Scientist: How does a nanobody grip a surface where acidic and basic side chains crowd around a few hydrophobic ones? That is the problem posed by this site on a bacterial Pleckstrin homology domain-containing protein.

The target sequence is MAYVKYKELTKYFNFNKEIEIKELPKYVLDYVNDNEKIYKAYKTKRDKAVFTDKRMILFDVSVLSTVKKIHIIPYKSISTAAISFKPTKSSIFISFDSGYQMRLDFINQNADSKTELRKLYSKIMDSIL

The starting nanobody, numbered sequentially along its chain, is QVQLVESGGGLVQAGGSLTLSCVASGRISRINTNGWFRQAPGKEREFVAAISWFTDSTNYADSVKGRFTISRDDAKNTVYLQMNSLKPEETAVYYCAAGSNYDTSSGAGDYDYWGQGTQVTVSS

Predicted starting complex, target first:
């Protein structure tokens, strides 16, 4: 049986800055259903990330190859989560029903972006209830 | 790409209440903020209220604070404007607007999609 180890993903998915919906390229928006609401989008170390009302979608483009991985993580698969705030870095820690764990690292944080991240965290937690 | 349809306008006495609705359809993944604007005859369109579909963040024009409440129903893709204690000077066409900014902007230029408007008439 093959599976994806989410801890490998956090090593390469630094969330560098928030980006607006109108800045998202077509290949990203094509994975979002027309009636699905986008809460936040980020530029990441690997490409882009989108948080919708149902799931997070992580776009993973290898710099040295044309291989593109798109990781779809439904919020309903989340068992528990935690958030931590440090001066310039915030992290969301996720345990899934499968027993796998993930850490999302948000860098270049300031007071405003931490406030927006807190709102995003609350929205995600509402979606797992 | 996004269609906005207002309803709930009509004639109301001064001091009365009215609820406006705005239903969004189409590619609503392209928007995250809804605003209400109004335009009285011979005047420029002015901001009334805005709400983020992402958060609880709201913004109100000073002239309506405490009397008007903007809210949303995510399941129905609908935004509401509850207008209480209406004054005759609030007679106008009320427009629903939507944009892809994360801020609850008061600037009409930040909204990409607009409805056709609904008439509100407040009689003395």
């Amino acid at each position: 049986m093959a599976y994806v180890k989410y801890k490998e993903l956090t090593k390469y998915f630094n969330f560098n800055k928030e980006i607006e919906i109108k800045e998202l390229p077509k290949y990203v928006l094509d994975y979002v259903n027309d009636n699905e609401k986008i809460y936040k989008a980020y530029k990441t170390k690997r490409d882009k990330a989108v948080f919708t009302d149902k799931r997070m979608i992580l776009f993973d483009v290898s710099v040295l190859s044309t291989v593109k991985k798109i990781h779809i993580i439904p919020y309903k698969s989340i068992s528990t989560a935690a958030i931590s705030f440090k001066p310039t870095k915030s992290s969301i820690f996720i345990s899934f029903d499968s027993g796998y764990q993930m850490r999302l690292d948000f860098i270049n944080q300031n007071a405003d972006s931490k406030t927006e991240l807190r709102k995003l965290y609350s929205k995600i937690m509402d979606s797992i209830l | 790409q996004v269609q906005l349809v207002e309803s709930g306008g009509g004639l109301v006495q001064a001091g009365g209440s009215l609820t406006l609705s705005c239903v969004a359809s189409g590619r609503i993944s392209r928007i995250n903020t809804n605003g209400w604007f109004r335009q009285a005859p011979g005047k420029e369109r002015e901001f009334v209220a805005a709400i983020s579909w992402f958060t609880d963040s709201t913004n109100y024009a000073d002239s309506v604070k405490g009397r008007f409440t903007i809210s949303r129903d995510d399941a129905k893709n609908t935004v509401y404007l509850q207008m209480n204690s209406l004054k005759p000077e609030e007679t106008a066409v009320y427009y629903c607007a939507a944009g892809s900014n994360y801020d609850t902007s008061s600037g009409a230029g930040d909204y990409d999609y607009w409805g056709q408007g609904t008439q509100v008439t407040v009689s003395s």

Colleague: Every structure and effect here comes from computational prediction, not measurement. Each mutant is compared with the template, the best design so far.

Scientist: Are R27I, N32T and F54W together neutral for predicted binding?

Colleague: No, detrimental. In the template, CDR1's Arg27 forms a salt bridge with target Asp34, and Asn32 rests against target Ile21. CDR2's Phe54 nestles among target Tyr39, Lys40, Lys119, Leu120 and Lys123. The mutant has no reliable pose, and no single replacement can be blamed.

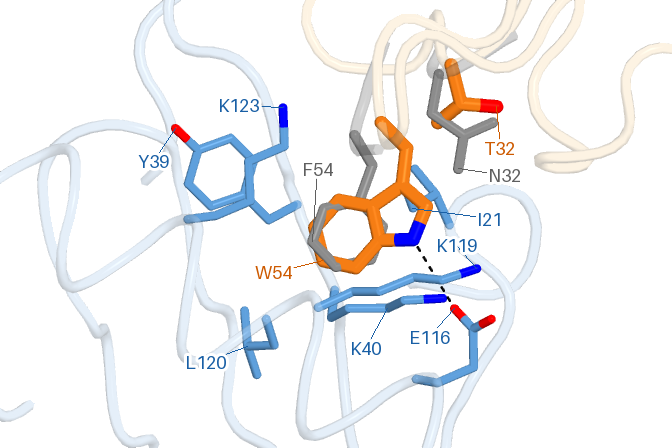
F54W and N32T near target Ile21, Tyr39 and Leu120, with old side chains gray, new ones orange and target residues blue. The close-ups each come from a single predicted structure, whose polar contacts are dashed; some don't hold up in repeat predictions, and the text doesn't count them.

Scientist: Is N32Y alone bad news?

Colleague: Yes, predicted binding suffers. The complex becomes uncertain, perhaps because a large ring does not fit where Asn32 meets target Ile21.

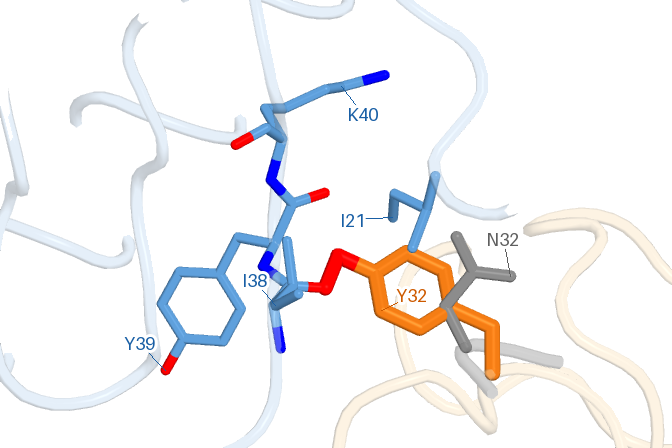
N32Y beside target Ile21, Ile38 and Tyr39.

Scientist: Does F54L do anything?

Colleague: Yes, it weakens predicted binding, and no dependable pose emerges. Leucine is hydrophobic too, so the pocket by target Tyr39 and Leu120 may need phenylalanine's flat shape.

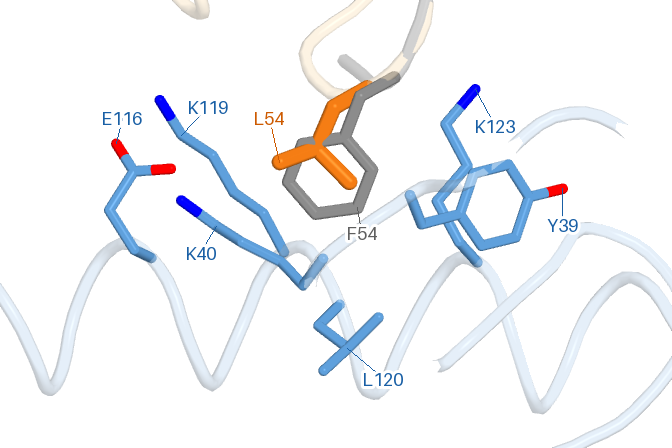
F54L among target Tyr39, Lys119 and Leu120.

Scientist: Following S52R, how does the binder compare with the template?

Colleague: It is predicted to bind far better. Ser52 in CDR2 has no stable partner, whereas arginine reaches target Glu18 to form a salt bridge. That plausibly outweighs its closeness to the positive target Lys40 and the loss of Phe54's backbone hydrogen bond to target Lys123. This mutant becomes the template.

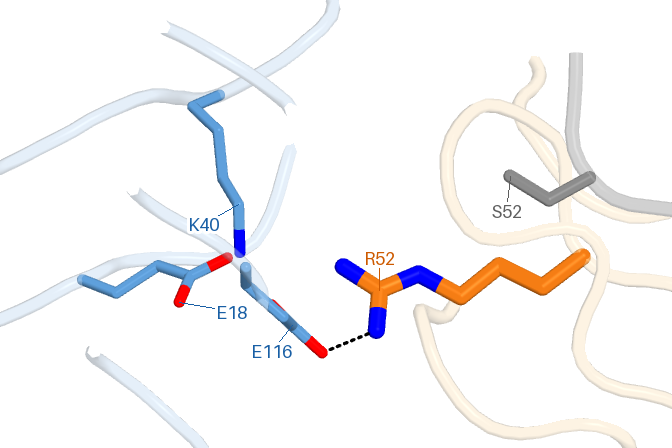
S52R with target Glu18, Lys40 and Glu116.

Scientist: Is N32Q a neutral change?

Colleague: No, it is predicted to be detrimental. Glutamine keeps the contact with target Ile21 and adds a hydrogen bond to the backbone of target Ile38, so the contacts do not explain the decline.

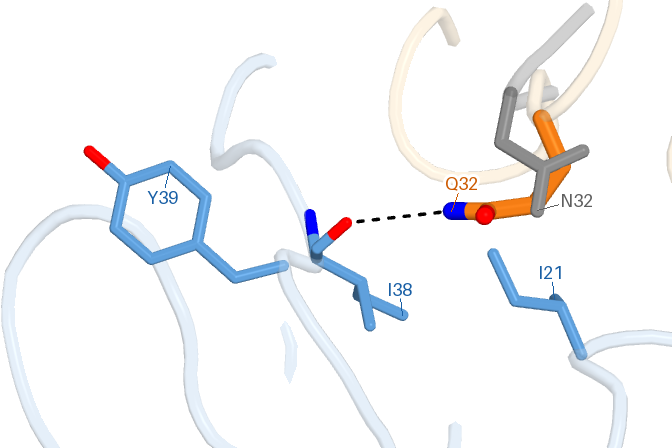
N32Q near target Ile21, Ile38 and Tyr39.

Scientist: Is T55D bad news?

Colleague: No, good news: predicted binding rises sharply. Thr55 in CDR2 lies against target Glu116 and makes a backbone hydrogen bond with target Lys119. Aspartate forms a salt bridge with that lysine, apparently worth the repulsion from Glu116, and Phe54 regains its bond to target Lys123. The template now includes Asp55.

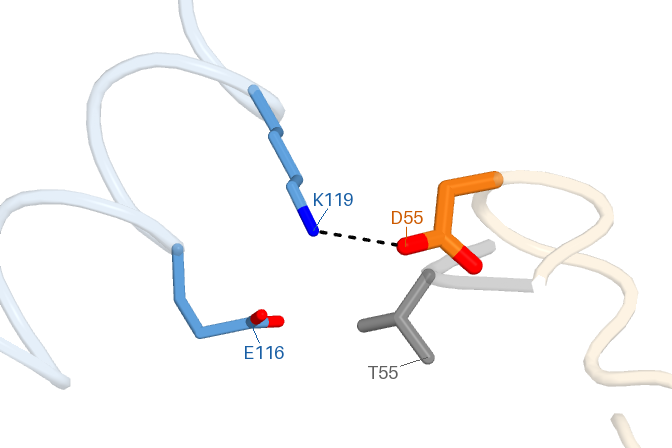
T55D with target Glu116 and Lys119.

Scientist: Do R27L, I31T and D55F together do anything?

Colleague: Yes, they greatly weaken predicted binding. Leu27 still touches target Asp34 and Phe55 leans on target Lys40 and Lys119, but both salt bridges are gone, a likely cost. CDR1's position 31 only grazes target Ile21 either way.

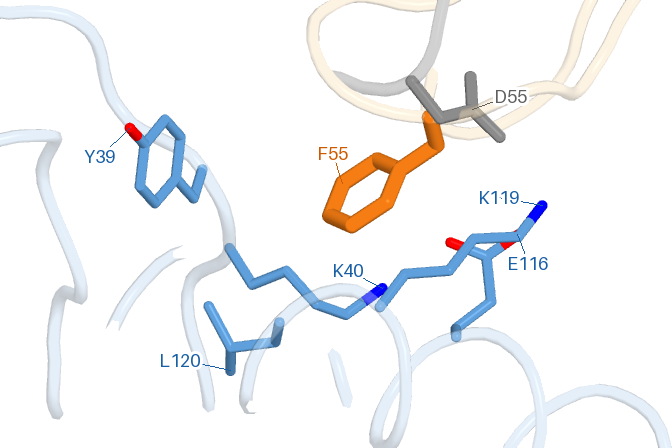
D55F near target Lys40, Glu116 and Lys119.

Scientist: Following G26A, R30K and D55E, how does the binder compare?

Colleague: It is predicted to bind far worse, with no trustworthy pose. In the template's CDR1, Gly26 skims target Asp34 and Arg30 lies on target Leu29, while Asp55 pairs with target Lys119. Every charge is preserved, so shape or backbone flexibility probably matters somewhere among them.

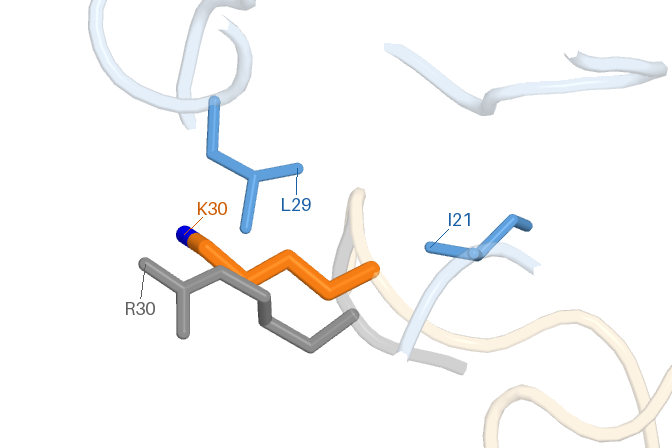
R30K beside target Ile21 and Leu29.

Scientist: Is Y102F neutral?

Colleague: Yes, about neutral in the prediction, and the template stays. Tyr102 in CDR3 hydrogen-bonds to target Glu23 and the backbone of target Glu18 and Glu20. Phenylalanine lacks the hydroxyl but contacts target Ile19, Glu20, Ile21, Tyr39 and Lys40, which may compensate.

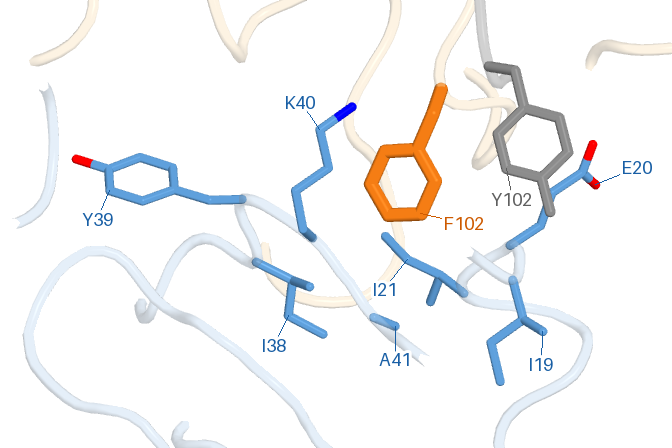
Y102F among target Ile19, Glu20, Ile21, Tyr39 and Lys40.

Scientist: Is S100P bad news?

Colleague: Yes, modelled binding suffers. Proline keeps Ser100's contact with target Ile21 and adds target Lys22. Its rigid ring might strain CDR3, but the contacts show no cause.

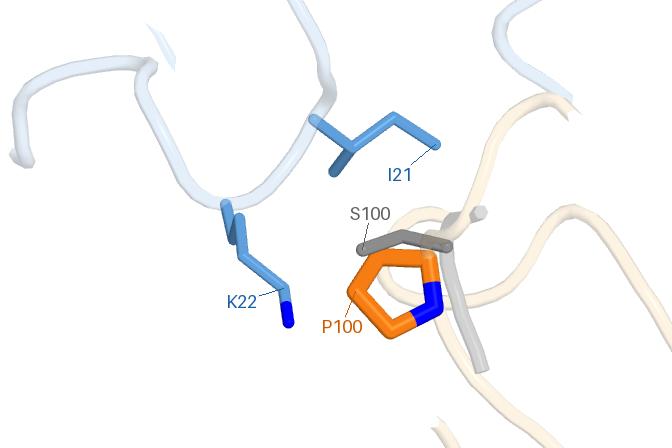
S100P beside target Ile21 and Lys22.

Scientist: Does combining N32Q, N101S and Y102S do anything?

Colleague: Yes, it strengthens predicted binding. Gln32 again bonds to the backbone of target Ile38. In CDR3, Ser101 brushes target Glu20, where Asn101 had no steady partner, and Ser102 trades tyrosine's broader contacts for side-chain and backbone hydrogen bonds with that glutamate. N32Q alone hurt an earlier template, so the credit belongs to the combination. All three enter the template.

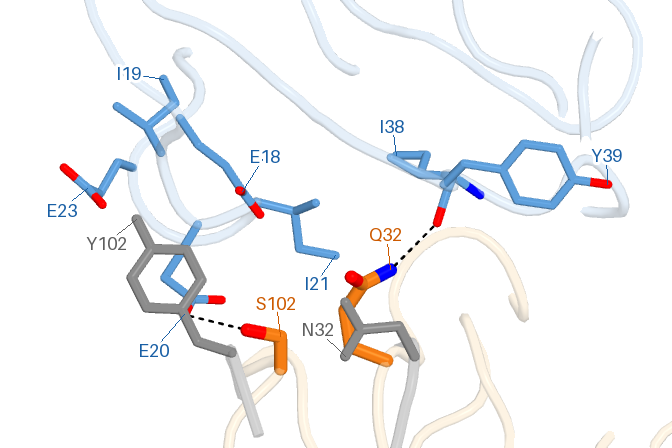
Y102S and N32Q near target Glu20, Ile21 and Ile38.

Scientist: Following F54R, S100R and S101L, how does the binder compare?

Colleague: It is expected to bind far worse. Phe54's pocket contacts, Ser100's contact with target Ile21 and Ser101's light touch on target Glu20 give way to an unresolved complex, which cannot separate their effects.

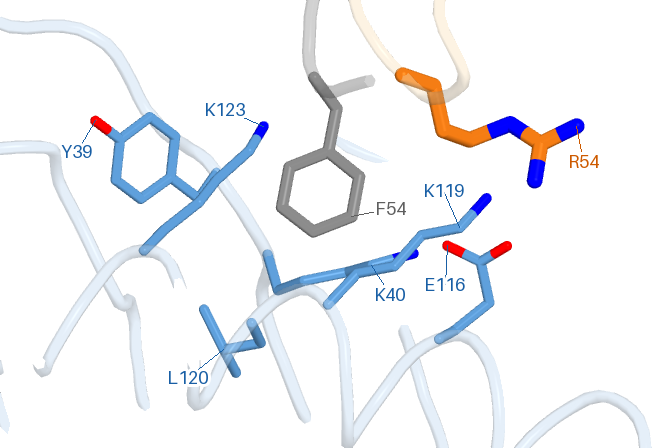
F54R among target Tyr39, Lys40, Lys119 and Lys123.

Scientist: Is F54R neutral on its own?

Colleague: No, it is predicted to be highly detrimental, enough by itself to leave the pose uncertain. The hydrocarbon stems of target Lys40, Lys119 and Lys123 suit a phenyl ring, while their charged tips would presumably repel arginine.

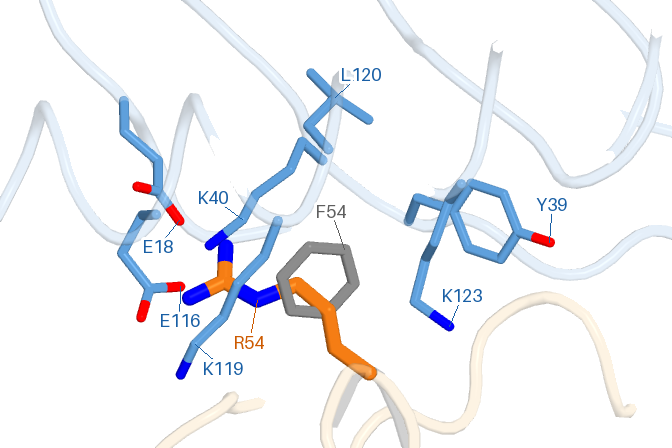
F54R laid onto the earlier design's pose, near target Lys40, Lys119 and Lys123.

Scientist: Are G26A, R27T and R30S bad news?

Colleague: Yes, predicted binding suffers badly. Ala26 loses touch with target Asp34, and Thr27 moves to target Asn35 and Lys37, giving up the salt bridge. Ser30 leaves target Leu29 and merely grazes Ile21. Binder Ile28 loses its backbone bond to Asp34, while binder Ser29 gains bonds to the backbone of target Glu36 and Ile38. CDR1 seems to slip along the target.

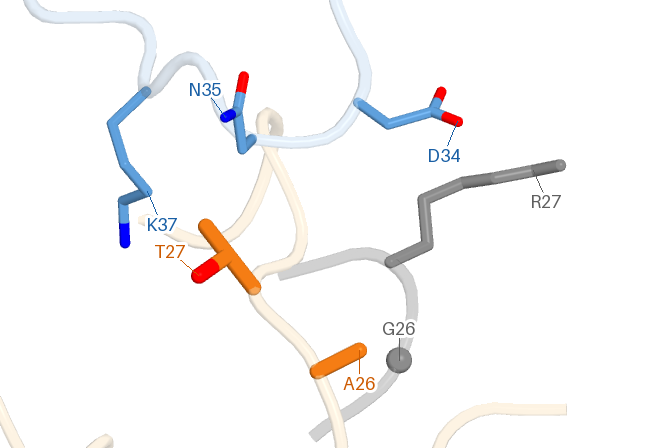
R27T and G26A near target Asp34, Asn35 and Lys37, with the old binder laid onto the new pose.

Scientist: Do R30L, R52S and S102Y do anything?

Colleague: Yes, they weaken modelled binding greatly. Leu30 has only faint contact with target Ile21 and Leu29. Ser52 loses the arginine's salt bridge, which in this template is with target Glu116. Tyr102 rests on target Glu18 without serine's bonds to Glu20. Given the earlier gain from S52R, its reversal probably contributes.

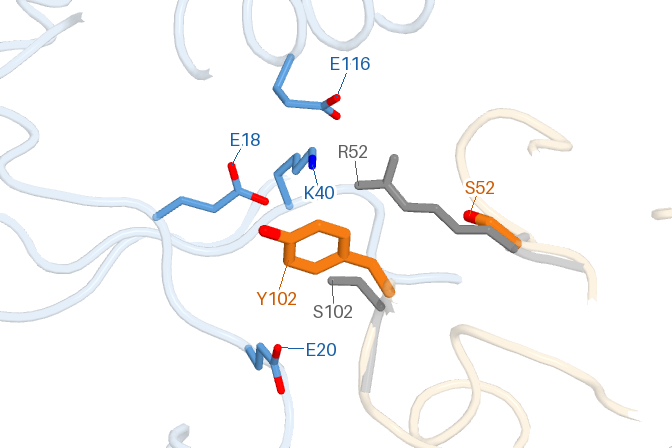
S102Y and R52S near target Glu18, Glu20 and Glu116.

Scientist: Following F54G, how does the binder compare?

Colleague: It is predicted to bind far worse and finds no convincing pose. Removing the ring presumably empties the pocket by target Tyr39 and Leu120, and may loosen CDR2.

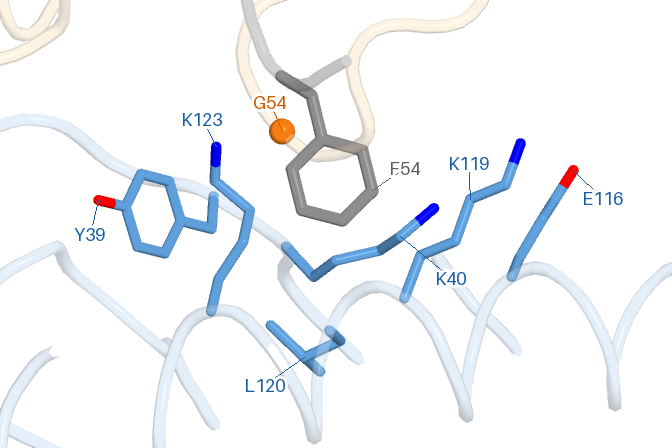
F54G among target Tyr39, Lys119 and Leu120.

Scientist: Are G26A, W53H and F54N neutral together?

Colleague: No, highly detrimental in the prediction, with no settled pose. In the template, Gly26 borders target Asp34, CDR2's Trp53 lies against target Lys37, and Phe54 fills its pocket. Losing Phe54 could suffice, judging from the single replacements there, but the other two may contribute.

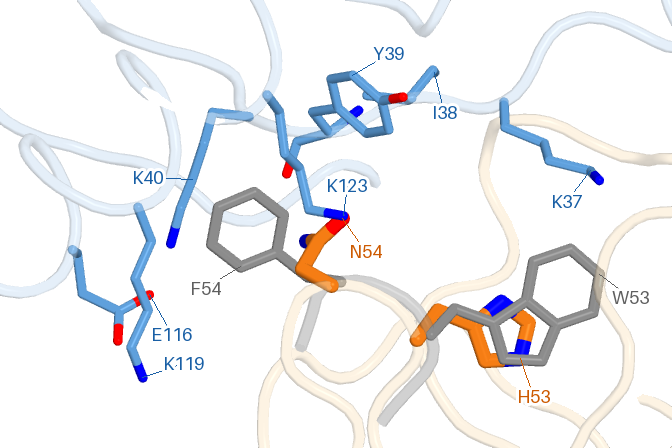
F54N and W53H laid onto the earlier design's pose, near target Lys37, Tyr39 and Lys119.

Scientist: Which design comes out best overall?

Colleague: The one carrying N32Q, S52R, T55D, N101S and Y102S. It has a confidently modelled interface and is predicted to bind far better than the start.

Its sequence is QVQLVESGGGLVQAGGSLTLSCVASGRISRIQTNGWFRQAPGKEREFVAAIRWFDDSTNYADSVKGRFTISRDDAKNTVYLQMNSLKPEETAVYYCAAGSSSDTSSGAGDYDYWGQGTQVTVSS

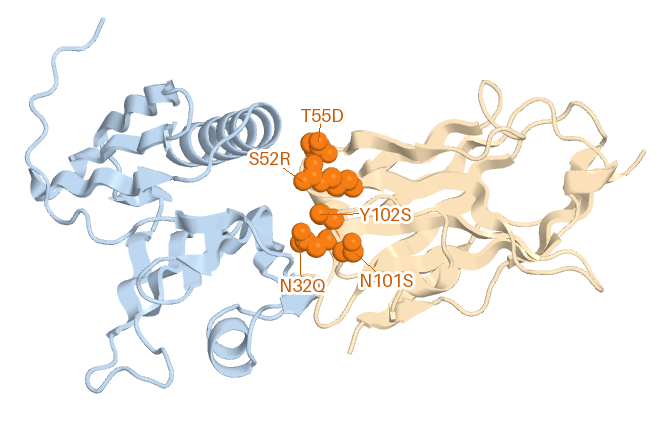
The final complex, with the target pale blue, the binder pale orange and side chains that differ from the start as orange spheres.

Scientist: So what does this target want from a binder?

Colleague: The predictions favor a CDR2 with Phe54 in the pocket by target Tyr39 and Leu120, flanked by opposite charges: Arg52 for target Glu18 or Glu116, and Asp55 for target Lys119. Binder Trp53 and framework Asp74 and Asn77 hold target Lys37, though none is tested alone.

In CDR1, they favor keeping Arg27 and the backbone of Ile28 and Ser29 on target Asp34, with Arg30 on target Leu29. In CDR3, small polar serines suit target Glu20, at least in combination with Gln32.

They disfavor replacing Phe54, putting tyrosine at 32 or proline at 100, and combinations that give up the salt bridges. Extra contacts alone do not guarantee better predicted binding.